# Mutating an antibody against ribosomal protein eS17

The target is eS17, a protein of the small ribosomal subunit, from Thermoplasmata.

Target sequence: MGNVRPTYIKRMAIKLVEQLPEQFSDDFNANKRAIEEYTNIDSKIMRNRIAGYISKILEDKKGKNETPEEN

The site spans a helical stretch from Thr7 to Gln19, another from Glu36 to Tyr38, and the adjoining loops. The binder is an antibody Fv, with residues numbered sequentially along each chain and labelled heavy or light.

Starting sequences: VH: EVQLQESGAELVRPGTSVKMSCKAAGYTFTRYGMGWVKQRPGHGLEWIGDINTKIGRINYNEKFKGKATLTADTSSSTAYMQLSSLTSEDSALYYCARSLGFPIFVFDYWGQGTLVTVSA VL: DIVMTQSPASLSASVGETVTITCRASENIDDMLTWYQQKQGKSPQLLVYNDDNLFEGVPSRFSGSGSGTQFSLKINSLQPEDFGSYYCQHENLYSLTFGTGTKLEIK

Here is the predicted structure of the unmutated complex.
């Protein structure tokens, strides 16, 4: 199996979300397609890992933005 | 094969502007960013900025905001940089370089450079 | 604001020698460091990215190492075609900074 470090996946995901915010969402399959369209990342394993992390980042952001501090 | 062909050398007067081009071949233009790098003798390499060739989004080095303007024409697979209000400090060799995808990572292929000489 | 300082600024070495060029960052950059080679009169070429990954076509005699603030490019068994200048580069979410450069002259 590949020796891709988790920090590379995190950094790539964060950069993609930061630089192409309109192209990504919390939808894993849509993110996978966006990575294929907007990048030249060739490894399927790497693309899947990055797409997963993007989905997590944006799901977390969505929770923060939609949940004002209600008790 | 990947090729980046830059426009020819420019000899210009202070206070004017210059626009240089970088024509890409051998790859899908909109799948890679395009960066621009300045090289002066004794000053090494300086990153100017890069442009997302698909959507036109630009990142500038703060030092070059107001000096450089980056554009891209997807129909001709050509990136452009305009330098304004030229001074002698703008005399340099200017490279275009393909950046891996979006986001910015590294520059894997470089043009041959456009020499700009600003002379009174 | 990150400053990338290379040492030595220049060096001379003979074919067959092993040399090490260093790059020091003014703050921790993890492993986000890239090396370029620029032969005399030519454009820069990518050698090593993200600290220790060789770009396609780069001979295995080149290797990168380091982390944090101190990084090295090692060239084993120098060849005549290795002479030129070497630049490190850092990139983050916001910017891209080149090192000061190291000129390698081969006897």
């Amino acid at each position: 199996m590949g020796n891709v470090r988790p920090t590379y996946i995190k950094r790539m995901a964060i950069k993609l979300v930061e630089q192409l915010p309109e192209q990504f969402s919390d939808d894993f399959n849509a993110n996978k397609r966006a990575i294929e369209e907007y990048t030249n990342i060739d490894s399927k394993i790497m693309r899947n890992r990055i797409a997963g992390y993007i989905s997590k980042i944006l799901e977390d952001k969505k929770g923060k933005n939609e949940t004002p501090e209600e008790n | 094969e990947v090729q980046l062909q830059e426009s020819g050398a420019e000899l210009v007067r202070p206070g004017t502007s210059v626009k240089m081009s970088c024509k890409a071949a051998g790859y899908t233009f909109t799948r890679y960013g395009m960066g621009w790098v300045k090289q002066r003798p004794g000053h090494g390499l300086e990153w100017i900025g890069d442009i997302n060739t698909k959507i036109g989004r630009i990142n500038y080095n703060e030092k070059f905001k107001g000096k450089a303007t980056l554009t891209a024409d997807t129909s001709s697979s050509t990136a452009y940089m305009q330098l304004s209000s030229l001074t002698s400090e703008d005399s340099a060799l200017y490279y275009c370089a393909r950046s891996l995808g979006f986001p910015i990572f590294v520059f894997d292929y470089w043009g041959q450079g456009t020499l700009v000489t600003v002379s009174a | 604001d990150i400053v990338m300082t290379q040492s030595p600024a220049s060096l001379s070495a003979s074919v067959g020698e092993t040399v090490t060029i260093t790059c020091r960052a003014s703050e921790n950059i993890d492993d986000m460091l890239t090396w370029y080679q620029q032969k005399q009169g030519k454009s820069p070429q990518l050698l090593v990215y993200n600290d220790d990954n060789l770009f396609e076509g780069v001979p295995s005699r080149f290797s990168g190492s380091g982390s944090g603030t101190q990084f090295s490019l090692k060239i084993n068994s120098l060849q005549p075609e290795d002479f030129g200048s070497y630049y490190c580069q850092h990139e983050n979410l916001y910017s891209l900074t080149f090192g000061t450069g190291t000129k390698l002259e081969i006897k």

All structures and binding effects here are computed rather than measured. Each mutant is compared with the parent sequence, the best design so far. The starting design has no reliably modelled pose, so its contacts are unknown.

## Heavy Arg31Lys

What happens when heavy Arg31, in CDR-H1, becomes lysine and keeps its positive charge?

Prediction: The mutation is predicted to be neutral and is not kept. The lysine hydrogen-bonds to the backbone of target Glu36 and Thr39, apparently without a net advantage.

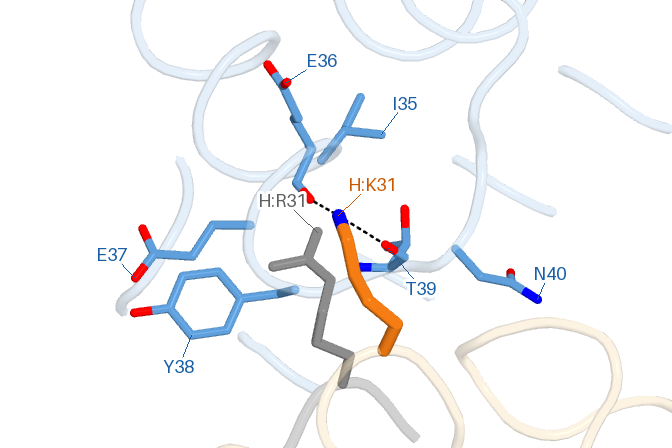
Heavy Arg31Lys near target Glu36 and Thr39, with the old side chain gray, the new one orange and target residues blue. Dashes in these pictures mark polar contacts in a single prediction; the text counts only contacts that most of the models share.

## Heavy Arg31Ser and Lys54Tyr

How does the binder fare with serine at heavy 31 and tyrosine at heavy 54, in CDR-H2?

Prediction: Computed binding goes down, and the parent sequence stays. The pose remains uncertain, though losing positive charge may matter.

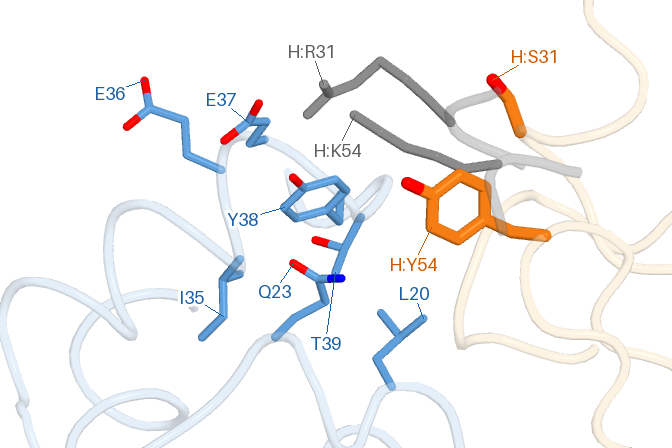
Heavy Arg31Ser and Lys54Tyr with target Glu36, Glu37 and Tyr38.

## Heavy Arg31Asn and Leu100Gly

What if heavy Arg31 becomes asparagine while heavy Leu100, in CDR-H3, becomes glycine?

Prediction: This mutant is expected to be a weaker binder and is dropped. Glycine may loosen the loop, but there is no dependable structure to check.

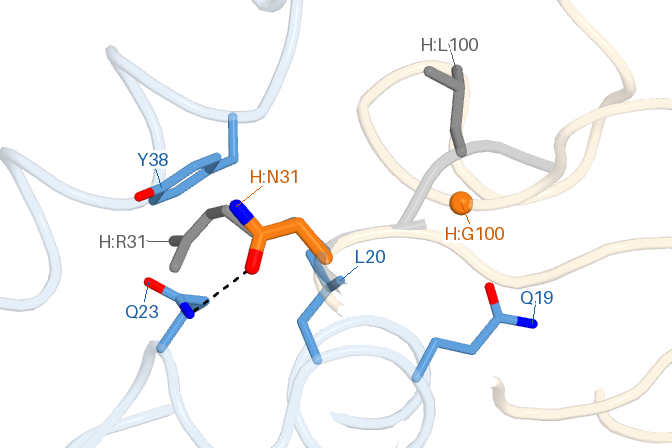
Heavy Arg31Asn and Leu100Gly near target Leu20 and Tyr38, with the old binder laid onto the new pose.

## Light Leu93Val

Does shortening light Leu93, in CDR-L3, to valine matter?

Prediction: Computed binding is about the same, so leucine stays. Valine rests against target Glu18 and its backbone hydrogen-bonds to Gln19, which seems insufficient here.

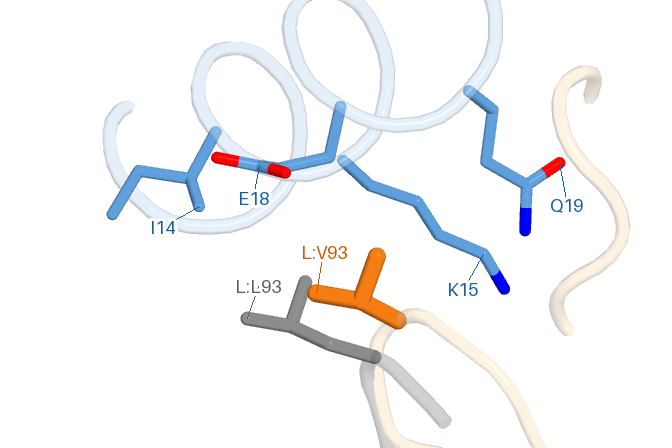
Light Leu93Val beside target Lys15, Glu18 and Gln19.

## Heavy Arg31Lys, Tyr32Met and Ile104Asp

What comes of combining heavy Arg31Lys and Tyr32Met in CDR-H1 with Ile104Asp in CDR-H3?

Prediction: The combination is predicted to be neutral and is set aside. No trustworthy pose emerges to explain why.

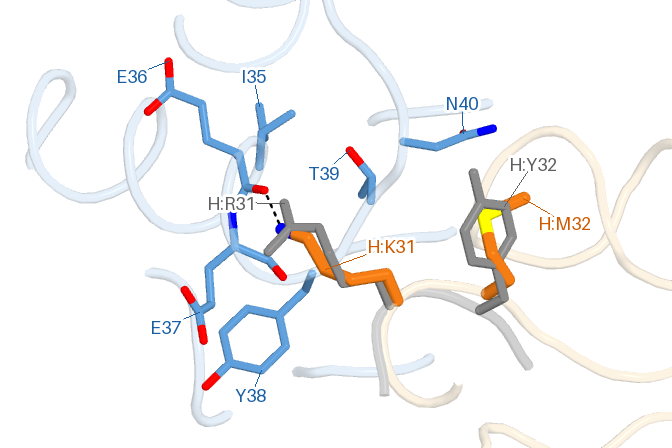
Heavy Arg31Lys and Tyr32Met with target Glu36, Thr39 and Asn40.

## Heavy Ile104Leu and Phe105Trp, light Asn50Glu

What if heavy Ile104Leu and Phe105Trp reshape CDR-H3 while light Asn50Glu adds charge to CDR-L2?

Prediction: Together they are expected to reduce affinity, and none is kept. The contacts, and so the cause, remain unresolved.

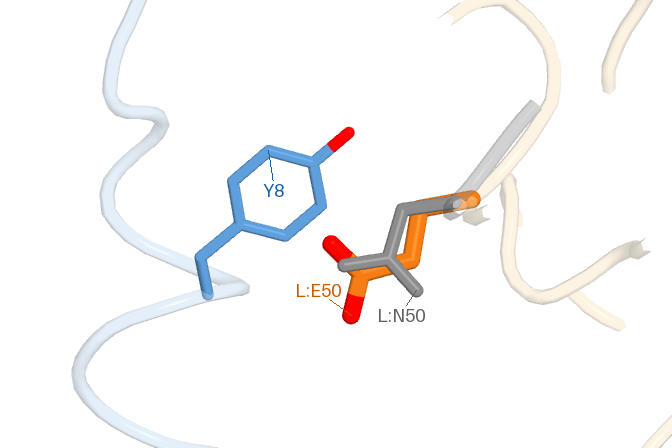
Light Asn50Glu beside target Tyr8.

## Heavy Phe102Met, light Glu91Phe

Heavy Phe102Met removes a ring from CDR-H3, and light Glu91Phe puts one in place of a CDR-L3 acid. What follows?

Prediction: The pair is predicted to be deleterious and is discarded. Without a settled pose or separate mutants, neither mutation can be blamed.

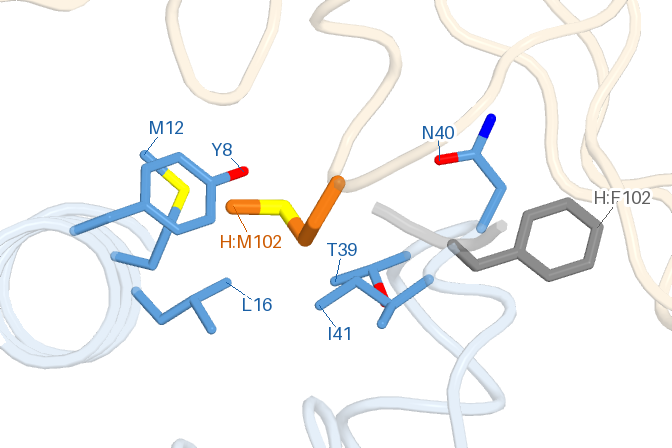
Heavy Phe102Met near target Leu16, Thr39 and Asn40, with the old binder laid onto the new pose.

## Heavy Arg31Lys, Ser99Pro and Gly101Asp

How does heavy Arg31Lys fare alongside Ser99Pro and Gly101Asp in CDR-H3?

Prediction: Computed binding goes up sharply, and this mutant becomes the parent sequence. Heavy Lys31 hydrogen-bonds to the backbone of target Glu36, lies against Thr39 and Asn40, and pairs backbone to backbone with Asn40. Heavy Asp101 hydrogen-bonds to target Tyr8 and touches Met12, while heavy Pro99 makes no lasting contact.

Adding proline and removing glycine both restrict a backbone, so CDR-H3 may be better held in shape. Arg31Lys alone is predicted to be neutral, which suggests that one or both CDR-H3 mutations are needed.

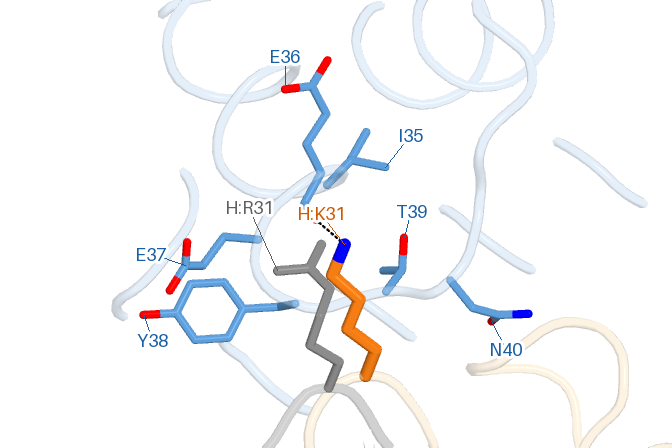
Heavy Arg31Lys with target Glu36, Thr39 and Asn40.

## Heavy Lys54Val

Heavy Lys54 forms a salt bridge with target Glu37 and leans on Tyr38. What does valine do here?

Prediction: It is expected to reduce affinity, so lysine stays. Valine still meets target Tyr38, but the salt bridge is gone, the likely cause. Contacts elsewhere with target Thr7, Tyr8 and Thr39 also disappear.

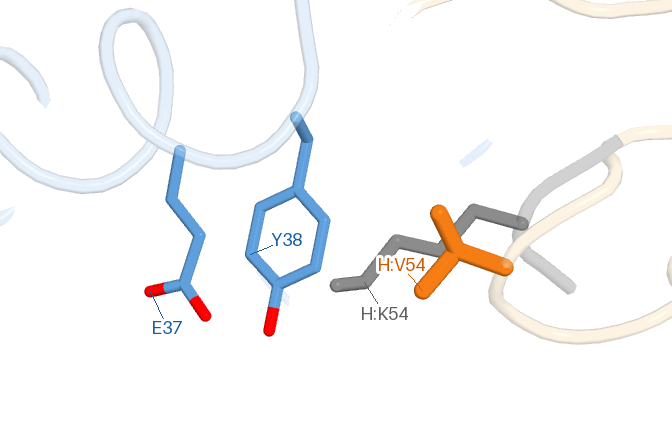
Heavy Lys54Val beside target Glu37 and Tyr38.

## Heavy Asp101Met and Pro103Met, light Tyr49Phe

Heavy Asp101 hydrogen-bonds to target Tyr8, and heavy Pro103 nestles against target Met12, Lys15 and Leu16. What if both become methionine, while light Tyr49, a framework residue without steady contact, becomes phenylalanine?

Prediction: Computed binding goes down, and the mutant is dropped. Heavy Met101 touches target Tyr8, Met12 and Met46 but lacks the hydrogen bond. Heavy Met103 keeps a backbone bond to target Lys15 but shifts its packing to Gln19. Either change could be responsible.

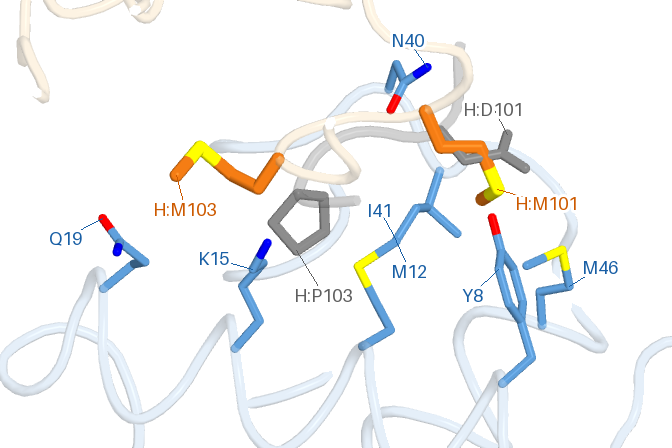
Heavy Asp101Met and Pro103Met with target Tyr8, Met12, Lys15 and Gln19.

## Heavy Phe105Gln

Heavy Phe105, in CDR-H3, only grazes target Lys15. Does a polar glutamine change anything?

Prediction: The mutation is expected to enhance affinity and is carried forward. Glutamine also scarcely reaches target Lys15. The backbone of light Glu91 gains a hydrogen bond to target Arg11, while light Tyr94 loses one to target Glu18. The local contacts do not explain the gain, which may be indirect.

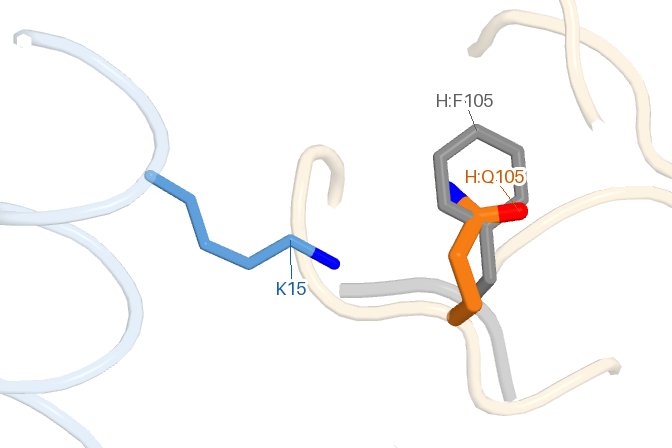
Heavy Phe105Gln near target Lys15.

## Heavy Asp101Trp

Heavy Asp101 now touches target Ile41 and Tyr8, still hydrogen-bonding to the latter. How does a large tryptophan compare?

Prediction: It is predicted to be deleterious, so aspartate remains. Tryptophan spreads over target Met1, Val4, Tyr8, Met12 and Met46, but broader packing apparently cannot replace the hydrogen bond.

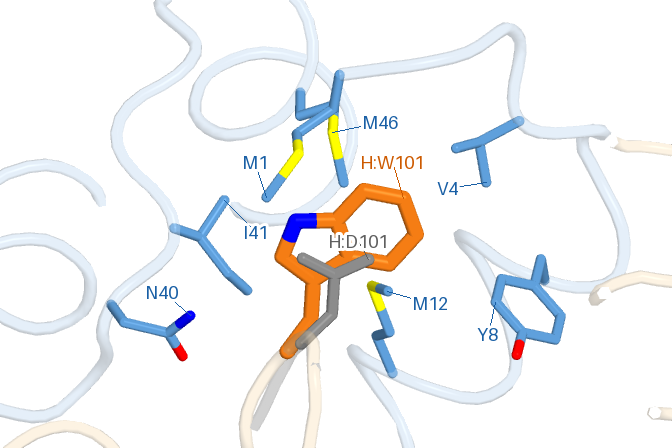
Heavy Asp101Trp among target Met1, Val4, Tyr8, Met12 and Met46.

## Heavy Asp101Tyr, Pro103Phe and Ile104Leu

Heavy Asp101 bonds to target Tyr8, heavy Pro103 covers target Met12, Lys15 and Leu16, and heavy Ile104 meets target Tyr8, Arg11 and Met12. What if they become tyrosine, phenylalanine and leucine, respectively?

Prediction: This mutant is expected to be a much weaker binder and is discarded. Heavy Phe103 reaches further, to target Thr39 and Ile41, but heavy Tyr101 lacks the bond to target Tyr8, and heavy Leu104 touches only that residue. Heavy Lys31 and Phe102 lose their backbone bonds to target Asn40, suggesting that the added bulk displaces the loops.

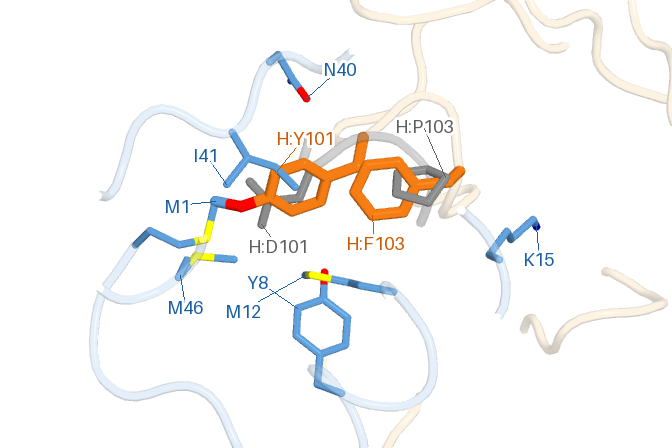
Heavy Pro103Phe and Asp101Tyr with target Met12, Lys15, Asn40 and Ile41.

## Heavy Asp101Val, light Asn50Glu and Glu91Asp

Heavy Asp101 and light Asn50 both contact target Tyr8, and the asparagine's backbone bonds to target Arg5. Light Glu91 forms salt bridges with target Arg11 and Lys15. How do valine, glutamate and aspartate, respectively, fare?

Prediction: Computed binding goes down steeply, and the parent sequence stays. Heavy Val101 hardly reaches the target, and light Glu50 keeps target Tyr8 but loses Arg5. The shorter light Asp91 retains its salt bridge only with target Lys15. These polar losses probably add up, though their shares are unknown.

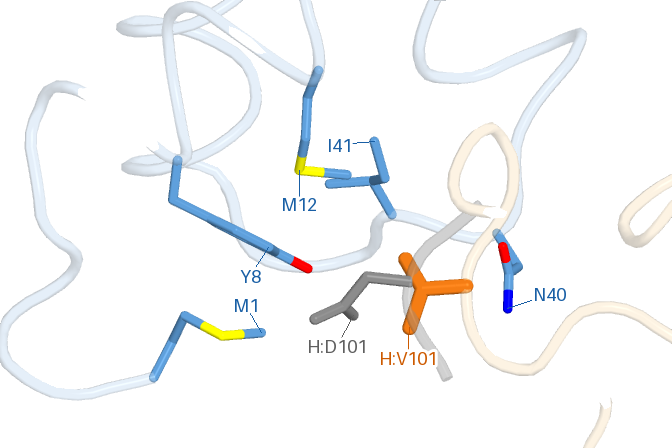
Heavy Asp101Val near target Tyr8, Met12, Asn40 and Ile41.

## Heavy Gln105Tyr, light Leu93Val

Heavy Gln105 brushes target Lys15, and light Leu93 rests on it. What happens when they become tyrosine and valine?

Prediction: The pair is predicted to be beneficial and is kept. Heavy Tyr105 still just skims target Lys15. Light Val93 touches target Lys15 and Glu18, with a backbone hydrogen bond to Gln19, and heavy Tyr32 gains a hydrogen bond to target Asn40. These contacts may help, but Leu93Val alone is predicted to be neutral in the starting design, so neither mutation earns sole credit.

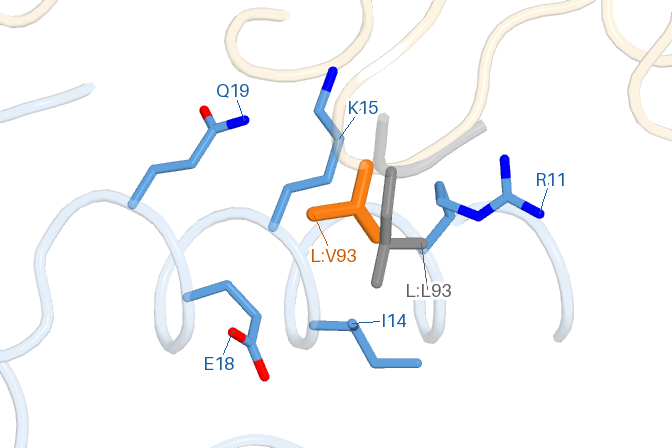
Light Leu93Val with target Lys15, Glu18 and Gln19.

## What eS17 wants from a binder

The best design carries heavy Arg31Lys, Ser99Pro, Gly101Asp and Phe105Tyr, plus light Leu93Val. It has a confidently modelled interface and is expected to be a much stronger binder than the start.

Final sequences: VH: EVQLQESGAELVRPGTSVKMSCKAAGYTFTKYGMGWVKQRPGHGLEWIGDINTKIGRINYNEKFKGKATLTADTSSSTAYMQLSSLTSEDSALYYCARPLDFPIYVFDYWGQGTLVTVSA VL: DIVMTQSPASLSASVGETVTITCRASENIDDMLTWYQQKQGKSPQLLVYNDDNLFEGVPSRFSGSGSGTQFSLKINSLQPEDFGSYYCQHENVYSLTFGTGTKLEIK

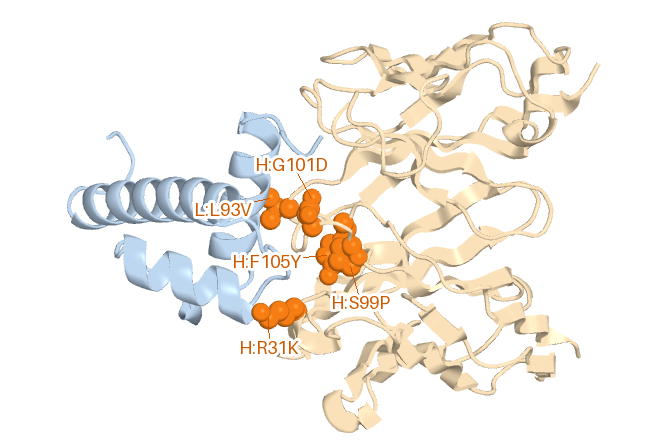
The final complex, with the target pale blue, the binder pale orange and side chains that differ from the start as orange spheres.

The predictions favor a CDR-H3 with a small hydrogen-bond acceptor, heavy Asp101, facing target Tyr8, and compact hydrophobic residues, heavy Pro103 and Ile104, around target Met12. Heavy Pro99 may support that shape. Heavy Lys31, Tyr32 and the CDR-H3 backbone hold target Asn40. At the edge, glutamine is favored over phenylalanine at heavy 105, and tyrosine paired with light Val93 is favored further.

They also favor complementary charges: heavy Lys54 for target Glu37, light Glu91 for target Arg11 and Lys15, and light Asp31, Asp51 and Asp52 for target Arg5, although these aspartates are untested by mutation. They argue against hydrophobic replacements at heavy 54 or 101 and, less certainly, against enlarging heavy 103 or altering light 50 and 91. Extra packing is not expected to repay a lost polar contact at the centre of this site.